The starting design was an antibody Fv modelled against a mobile element protein from Hyphomicrobiales, and it sat on a largely helical surface, held mostly through its light chain. All structures and binding outcomes described here were computed, not measured.

Target sequence: MPNEPDSDLGGAAQDETAYLESLIREDFERCHPGETLEDLKRRASFSREDRGLLRDWMAIAVSRAAAERAKRSDFNSAA

Starting design: VH: QVQLVQSGAEVKKPGASVKVSCKAFGYTFTSYYIHWVRQAPGQGLEWVGWINPNSGTTKYAQKFQGRVTMTRDTSISTAYMELSRLRSDDTAVYYCARREGSIGSGFLGVWGQGTMVTVSS VL: DIQMTQSPSSVSASVGDRVTIACRASQDISTLLNWYQQRPGKAPQLLIYAANILASGVPSRFSGSGSGTDFTLTINSLQPEDFATYYCQQWYNPPLTFGGGTKLEIK

Predicted starting complex, target first:
Amino acid sequence: MPNEPDSDLGGAAQDETAYLESLIREDFERCHPGETLEDLKRRASFSREDRGLLRDWMAIAVSRAAAERAKRSDFNSAA
Amino acid sequence: QVQLVQSGAEVKKPGASVKVSCKAFGYTFTSYYIHWVRQAPGQGLEWVGWINPNSGTTKYAQKFQGRVTMTRDTSISTAYMELSRLRSDDTAVYYCARREGSIGSGFLGVWGQGTMVTVSS
Amino acid sequence: DIQMTQSPSSVSASVGDRVTIACRASQDISTLLNWYQQRPGKAPQLLIYAANILASGVPSRFSGSGSGTDFTLTINSLQPEDFATYYCQQWYNPPLTFGGGTKLEIK
Repeated sequence: MPNEPDSDLGGAAQDETAYLESLIREDFERCHPGETLEDLKRRASFSREDRGLLRDWMAIAVSRAAAERAKRSDFNSAA
Repeated sequence: QVQLVQSGAEVKKPGASVKVSCKAFGYTFTSYYIHWVRQAPGQGLEWVGWINPNSGTTKYAQKFQGRVTMTRDTSISTAYMELSRLRSDDTAVYYCARREGSIGSGFLGVWGQGTMVTVSS
Repeated sequence: DIQMTQSPSSVSASVGDRVTIACRASQDISTLLNWYQQRPGKAPQLLIYAANILASGVPSRFSGSGSGTDFTLTINSLQPEDFATYYCQQWYNPPLTFGGGTKLEIK
């Protein structure tokens, strides 16, 4: 039996965001030693420059998600 | 509008030093690293190093370690690169460039116009 | 240091052609690769960042792909202003390193 919530639009949006963040977290933290993605997210609420940086990293995440989906599609087609 | 304006061309003899300036306009100077990249005539791009204008912290490519010094003057939003003990193969156009985004290494979205440094006998 | 190898070193093409330029990294660099365009006598300009994201104002005929070690820049339907030299650059780890360049010449 599934033991995780799956009925909330807010939960689904948070799940997608968490997934996207997982695709970039390691690279972000390597590029920004001593800082977490959560630190950037906090600053983005009051800093235009940090909102821009977060937007750029999330664009990378979206691109990686699309590439991962295409890779799975190609693998399935090859069978 | 964001831009980087560099000092004029220099002609130097071997053994001398050169100091190139890079003045920033239209943004918060201390929020973005300045990178230095050079290009010998007819050749590709070569990274020299970066400076964090806020702290003054630098990193240099190993090839230049011991001959290059990068500094800045935050009161006039200007970065500097000084290369010492010049030799003929240091002849190049030297660019300053600002990375996009507020911290870390990354992509260079704003470039100065370049400064030609010629080293000849 | 991460070495970047571009191929070909030059290519001749005509307006309207499709051109593909390759870049290979000496180690896995994730998607942290940029493409720059440099017109003769000018500073380089950012074209694509993070493998496939177009910089602001770059025409859609430019596209990038790849991850890990193998990356490609594609220019569809070449225009006269596209005859330039193209450089890849990794930003996975310092020192930042560039490919040797690919000169795109008019046929």

Antibody residues carry H: or L: for the heavy or light chain and are numbered sequentially along each; target residues have no prefix. At the start, L:Trp91 lay against Cys31, Trp57 and Ile60, with L:Ala50 and L:Ile53 also meeting Ile60. Hydrogen bonds ran from L:Ser30 to Asp27 and Arg64, L:Thr31 to Arg64, L:Tyr49 to Asp56 and L:Asn52 to Ser63. L:Leu32 rested on Asp27 and L:Tyr92 on Arg30, while the heavy chain placed H:Tyr32 on Glu49 and H:Ile103 on Leu53. Each variant was made from, and compared with, the best design so far, called the reference.

The first variant changed H:glycine 101 to proline and L:threonine 31 to aspartate. The glycine, in CDR-H3, had grazed Leu53, and the threonine, in CDR-L1, had hydrogen-bonded to Arg64. The pair was disfavored by the calculation. No reliable pose emerged, so contacts could not explain the result. Aspartate might seem a natural partner for arginine, but it would also have been near Asp27, and proline may have restricted the heavy-chain loop.

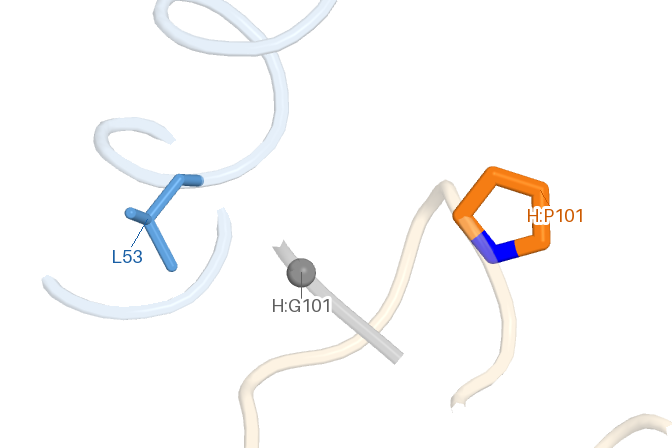
H:glycine 101 to proline beside Leu53, overlaid on the reference pose, with the old side chain gray, the new one orange and target residues blue. These views use one predicted model apiece and draw its polar contacts as dashes; a bond that most other predictions lack is treated as absent in the text.

In CDR-L3, L:tryptophan 91 to phenylalanine was combined with L:asparagine 93 to serine. The tryptophan had spanned Cys31, Trp57 and Ile60, whereas the asparagine had only brushed Arg30. The calculation strongly disfavored this variant and could not place it with confidence. A smaller ring on that hydrophobic patch was the likelier cause, although the mutations were not separated.

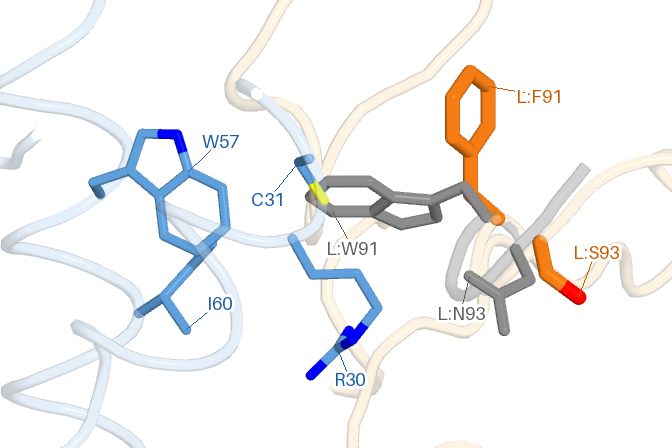
L:tryptophan 91 to phenylalanine and L:asparagine 93 to serine, overlaid on the reference pose with Arg30, Cys31, Trp57 and Ile60.

Next came H:isoleucine 103 to serine and L:isoleucine 53 to leucine. The former residue had leaned on Leu53, and the latter, in CDR-L2, on Ala59, Ile60 and Ser63. This variant was favored and became the reference. H:Ser103 lay at the edge of His32, and L:Leu53 kept Ala59 and Ile60. Elsewhere, H:Phe107 settled against Asp56 and L:Tyr92 gained a backbone hydrogen bond with Arg30. A small polar residue may have let CDR-H3 seat differently, or leucine may have fitted the helix better.

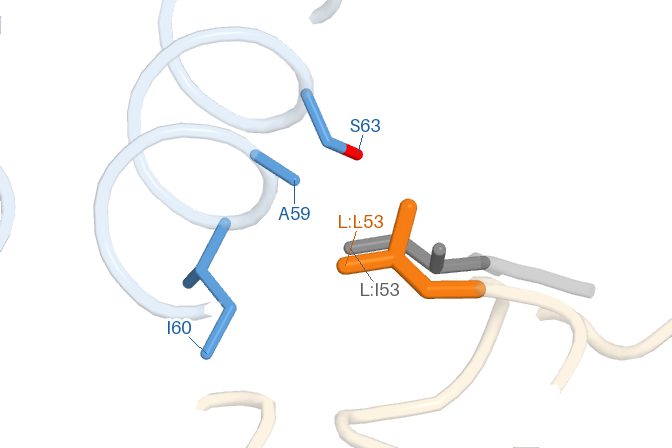
L:isoleucine 53 to leucine, with Ala59, Ile60 and Ser63.

L:leucine 53 to phenylalanine was then paired with L:asparagine 93 to valine, replacing the residue on Ala59 and Ile60 and one that skimmed Arg30. The result was strongly disfavored. Phenylalanine reached Ala59, Ile60 and Ser63, valine lay against Arg30, and H:Trp50 met Pro33. However, the pose shifted, and the hydrogen bonds from L:Ser30 to Asp27 and L:Asn52 to Ser63 disappeared. The added packing apparently did not repay the displacement of these polar contacts.

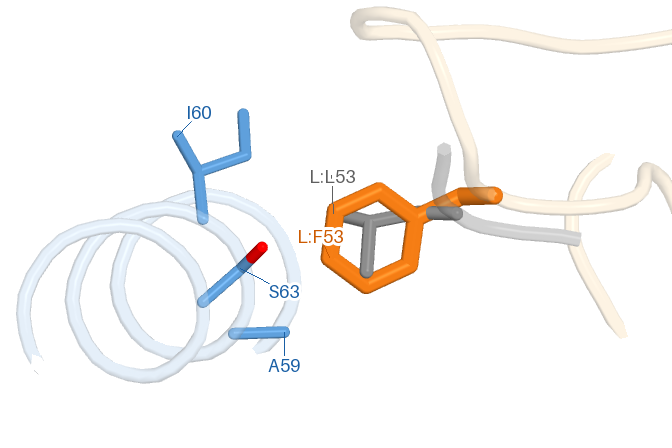
L:leucine 53 to phenylalanine, with Ala59, Ile60 and Ser63.

Another variant carried H:glutamate 100 to aspartate and L:serine 30 to aspartate. The glutamate had no consistent partner on the target, while the serine had hydrogen-bonded to Asp27 and Arg64. It was heavily disfavored by the calculation, and its pose was uncertain. A serine hydroxyl can both donate and accept hydrogen bonds, which suits a site between an acid and a base; a carboxylate there would probably repel Asp27.

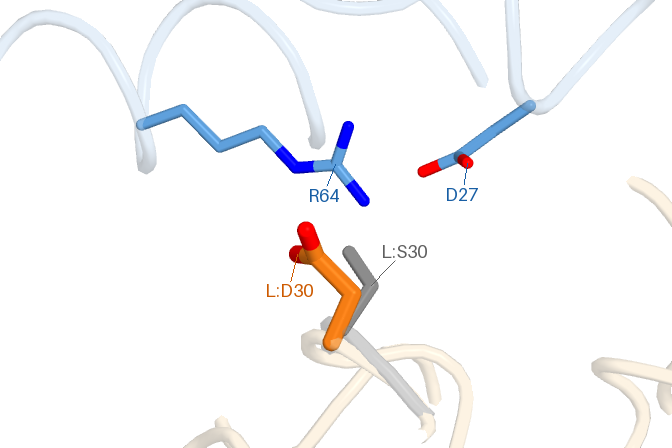
L:serine 30 to aspartate, overlaid on the reference pose with Asp27 and Arg64.

H:tyrosine 32 to leucine, in CDR-H1, was tested with H:arginine 99 to lysine, in CDR-H3. The tyrosine had rested on Glu49, and the arginine had made no lasting target contact. The calculation favored the pair, and both were carried forward. In a shifted pose, the leucine had no steady partner and the lysine just reached Cys31. H:Tyr27 now met Glu49, and H:Glu100 lay against His32 and hydrogen-bonded to it. The benefit therefore seemed indirect, arising from how the heavy chain sat.

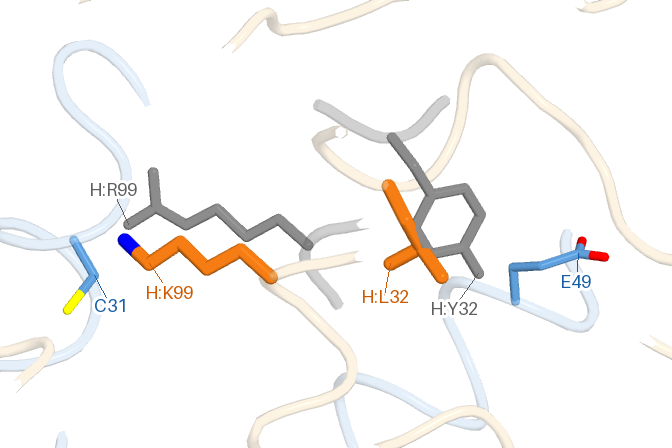
H:arginine 99 to lysine and H:tyrosine 32 to leucine, with Cys31 and Glu49.

On that reference, H:glutamate 100 to glutamine was joined by L:leucine 32 to tyrosine. The glutamate had bonded to His32 and touched Leu53, and the leucine had covered Asp27. This combination was strongly disfavored. The tyrosine hydrogen-bonded to Asp27 and Arg64 and pressed against Asp27 and Trp57, but L:Thr31 lost its bond to Arg64, and the glutamine merely grazed Asp56. The new bonds seem to have been a poor exchange for the existing ones.

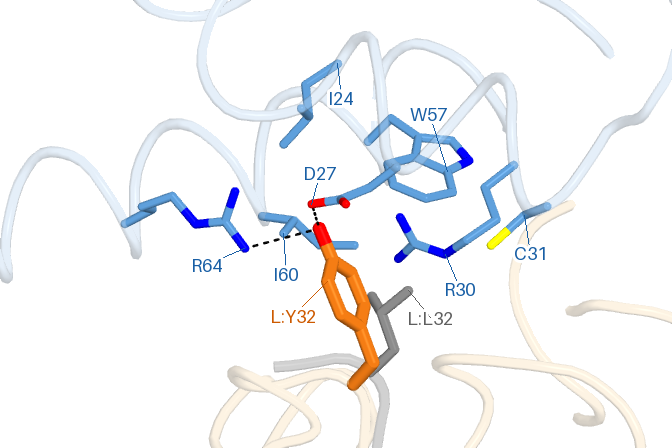
L:leucine 32 to tyrosine, among target residues including Asp27, Trp57 and Arg64.

H:lysine 99 to glycine was made alone, removing a side chain in marginal contact with Cys31. It was favored by the calculation and became the reference. The glycine had no stable target contact, but H:Ser102 gained a hydrogen bond to Arg43, and H:Ser103 bonded to the Cys31 backbone and nestled against His32. H:Glu100 let go of His32, and a bond from H:Thr28 to Glu49 was lost. Less bulk or more backbone freedom probably allowed CDR-H3 to bring its serines onto the target.

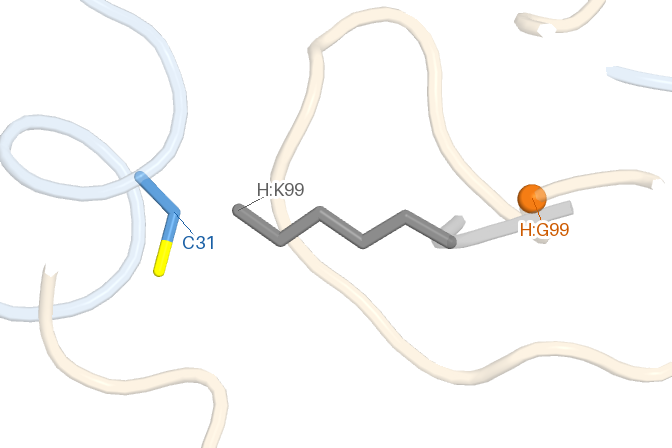
H:lysine 99 to glycine, with Cys31.

Further along that loop, H:phenylalanine 107 to glutamine replaced the ring lying on Asp56. The calculation disfavored it. Glutamine scarcely reached Asp56, and H:Ser105 lost its contact with Cys31. Even beside a charged residue, a broad, rigid ring apparently supported the loop better than a flexible amide.

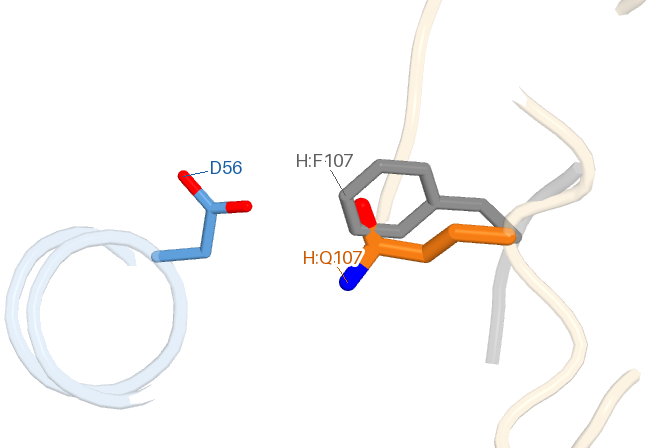
H:phenylalanine 107 to glutamine, with Asp56.

L:threonine 31 to tryptophan, also a single mutation, replaced a hydrogen-bond partner of Arg64. It was disfavored by a wide margin. The indole lay against Arg64 without that bond, and L:Tyr92 lost its hydrogen bond to Arg30. This suggested that extra surface could not substitute for a small, well-placed hydroxyl.

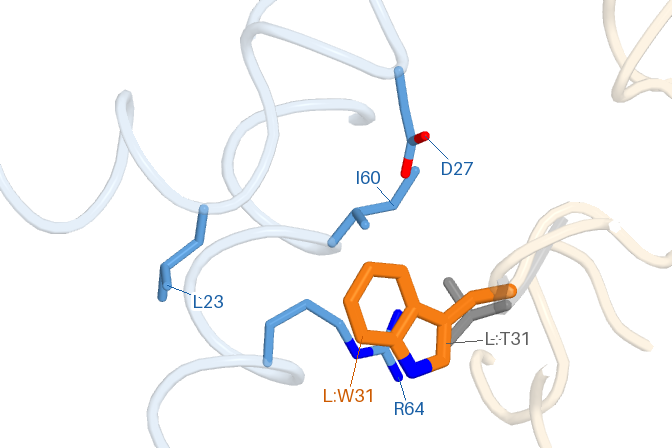
L:threonine 31 to tryptophan, with Leu23, Asp27, Ile60 and Arg64.

L:leucine 32 to tyrosine was next combined with L:leucine 53 to histidine. The first leucine had contacted Asp27, and the second Ala59 and Ile60. The calculation strongly disfavored the variant and gave no dependable pose. Tyrosine may have crowded CDR-L1, and a polar ring may have suited the aliphatic patch poorly, but neither effect was isolated.

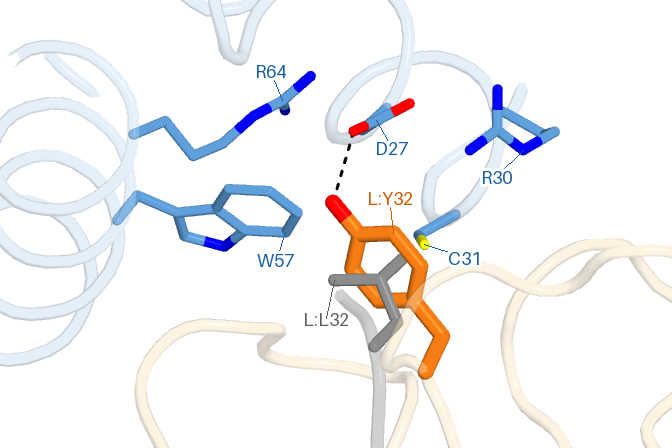
L:leucine 32 to tyrosine, overlaid on the reference pose with Asp27, Arg30, Cys31, Trp57 and Arg64.

Within CDR-H3, H:serine 103 to aspartate accompanied H:serine 105 to threonine. H:Ser103 had hydrogen-bonded to His32 and the Cys31 backbone, and H:Ser105 had sat against Cys31. The pair was heavily disfavored. Threonine kept the Cys31 contact, while aspartate stayed against His32 but bonded to its backbone instead. An aspartate side chain cannot normally donate a hydrogen bond as serine does, which may account for the loss, though threonine's branching could also have mattered.

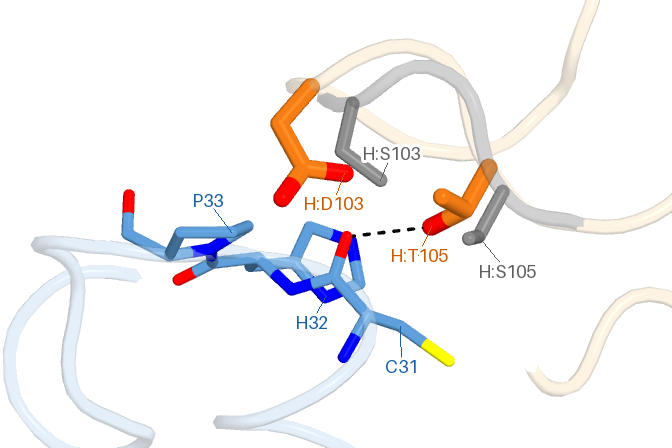
H:serine 103 to aspartate and H:serine 105 to threonine, with Cys31, His32 and Pro33.

H:serine 105 to asparagine and L:leucine 32 to isoleucine altered residues resting on Cys31 and Asp27, respectively. This variant was strongly disfavored by the calculation. Both contacts survived, and asparagine added a hydrogen bond to the Cys31 backbone, but L:Trp91 came away from Ile60. Either change of shape may have disturbed the tryptophan's seating.

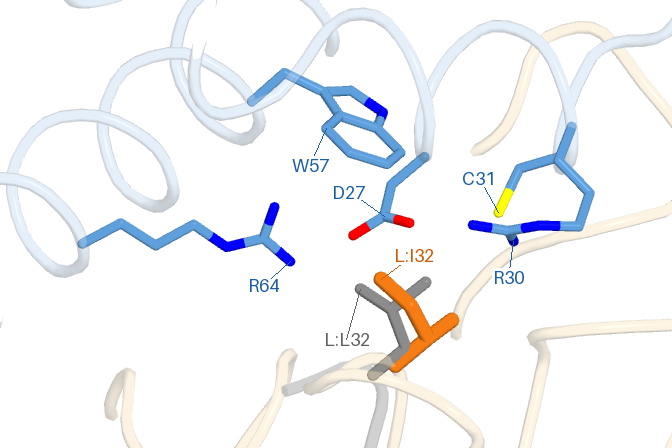
L:leucine 32 to isoleucine, with Asp27, Arg30, Cys31, Trp57 and Arg64.

H:leucine 32 to tyrosine restored a starting residue, alongside L:tryptophan 91 to phenylalanine. In this reference the leucine lay on Glu49, and the tryptophan still spanned Cys31, Trp57 and Ile60. The calculation disfavored the variant by a large margin. Tyrosine kept Glu49, but phenylalanine retained only Trp57. H:Ser103 and H:Ser105 lost their hold on Cys31, H:Thr28 lost its backbone bond with Glu49, and H:Glu100 approached the like-charged Asp56. New bonding from H:Ser102 to Asp50 evidently did not compensate. As before, the smaller ring was a plausible but unproven cause.

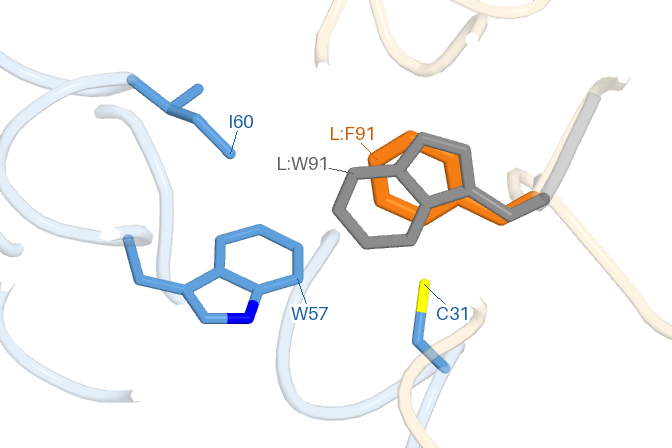
L:tryptophan 91 to phenylalanine, with Cys31, Trp57 and Ile60.

H:glycine 101 to arginine was paired with L:tryptophan 91 to glutamate. The glycine had lightly touched His32 and Leu53, and the tryptophan had covered its hydrophobic patch. The variant was strongly disfavored, with no trustworthy pose. Burying a carboxylate against Trp57 and Ile60 would probably be costly, and arginine may have lacked room in the loop.

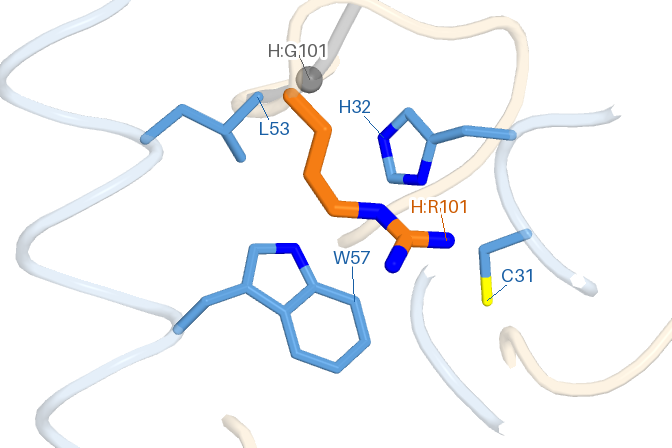
H:glycine 101 to arginine, overlaid on the reference pose with Cys31, His32, Leu53 and Trp57.

The best design overall was the reference established by H:lysine 99 to glycine. It differed from the start in carrying H:Leu32, H:Gly99, H:Ser103 and L:Leu53. The calculation strongly favored it over the starting design and modelled its interface with confidence.

Final design: VH: QVQLVQSGAEVKKPGASVKVSCKAFGYTFTSLYIHWVRQAPGQGLEWVGWINPNSGTTKYAQKFQGRVTMTRDTSISTAYMELSRLRSDDTAVYYCARGEGSSGSGFLGVWGQGTMVTVSS VL: DIQMTQSPSSVSASVGDRVTIACRASQDISTLLNWYQQRPGKAPQLLIYAANLLASGVPSRFSGSGSGTDFTLTINSLQPEDFATYYCQQWYNPPLTFGGGTKLEIK

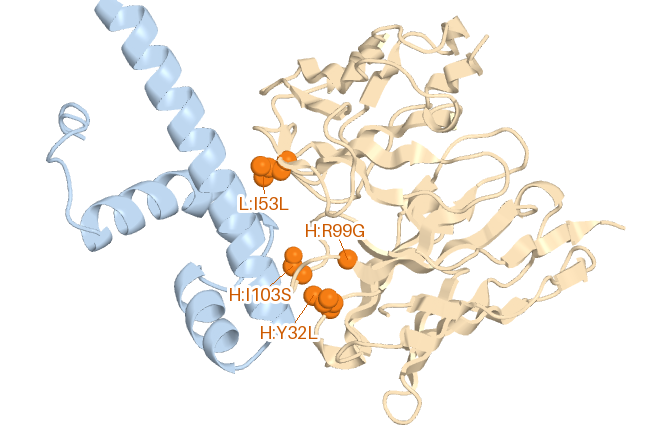
The final complex, with the target pale blue, the binder pale orange and side chains that differ from the start as orange spheres.

Taken together, the predictions favored a large aromatic side chain, L:Trp91, across Cys31, Trp57 and Ile60, supported by aliphatic L:Leu53 on Ala59 and Ile60 and by L:Leu32 on Asp27. They favored small hydroxyl residues at the polar sites: L:Ser30 and L:Thr31 at the Asp27 and Arg64 pair, and H:Ser103 and H:Ser105 around Cys31 and His32. CDR-H3 did best with flexible H:Gly99 and with the ring of H:Phe107 on Asp56. Hydrogen bonds from H:Thr28 to Glu49, H:Ser102 to Glu35 and Arg43, L:Tyr49 to Asp56, L:Asn52 to Ser63 and L:Tyr92 to Arg30 also held the modelled interface, though those positions were never varied.

The predictions argued against tryptophan in place of L:Thr31 and glutamine in place of H:Phe107. On the less direct evidence of paired mutations, they also argued against shrinking L:Trp91, putting rings in place of L:Leu32 or L:Leu53, replacing H:Gly101, enlarging H:Ser105, or exchanging the bonding hydroxyls for aspartate. Variants that added a local contact while unsettling the light chain's existing ones were consistently disfavored.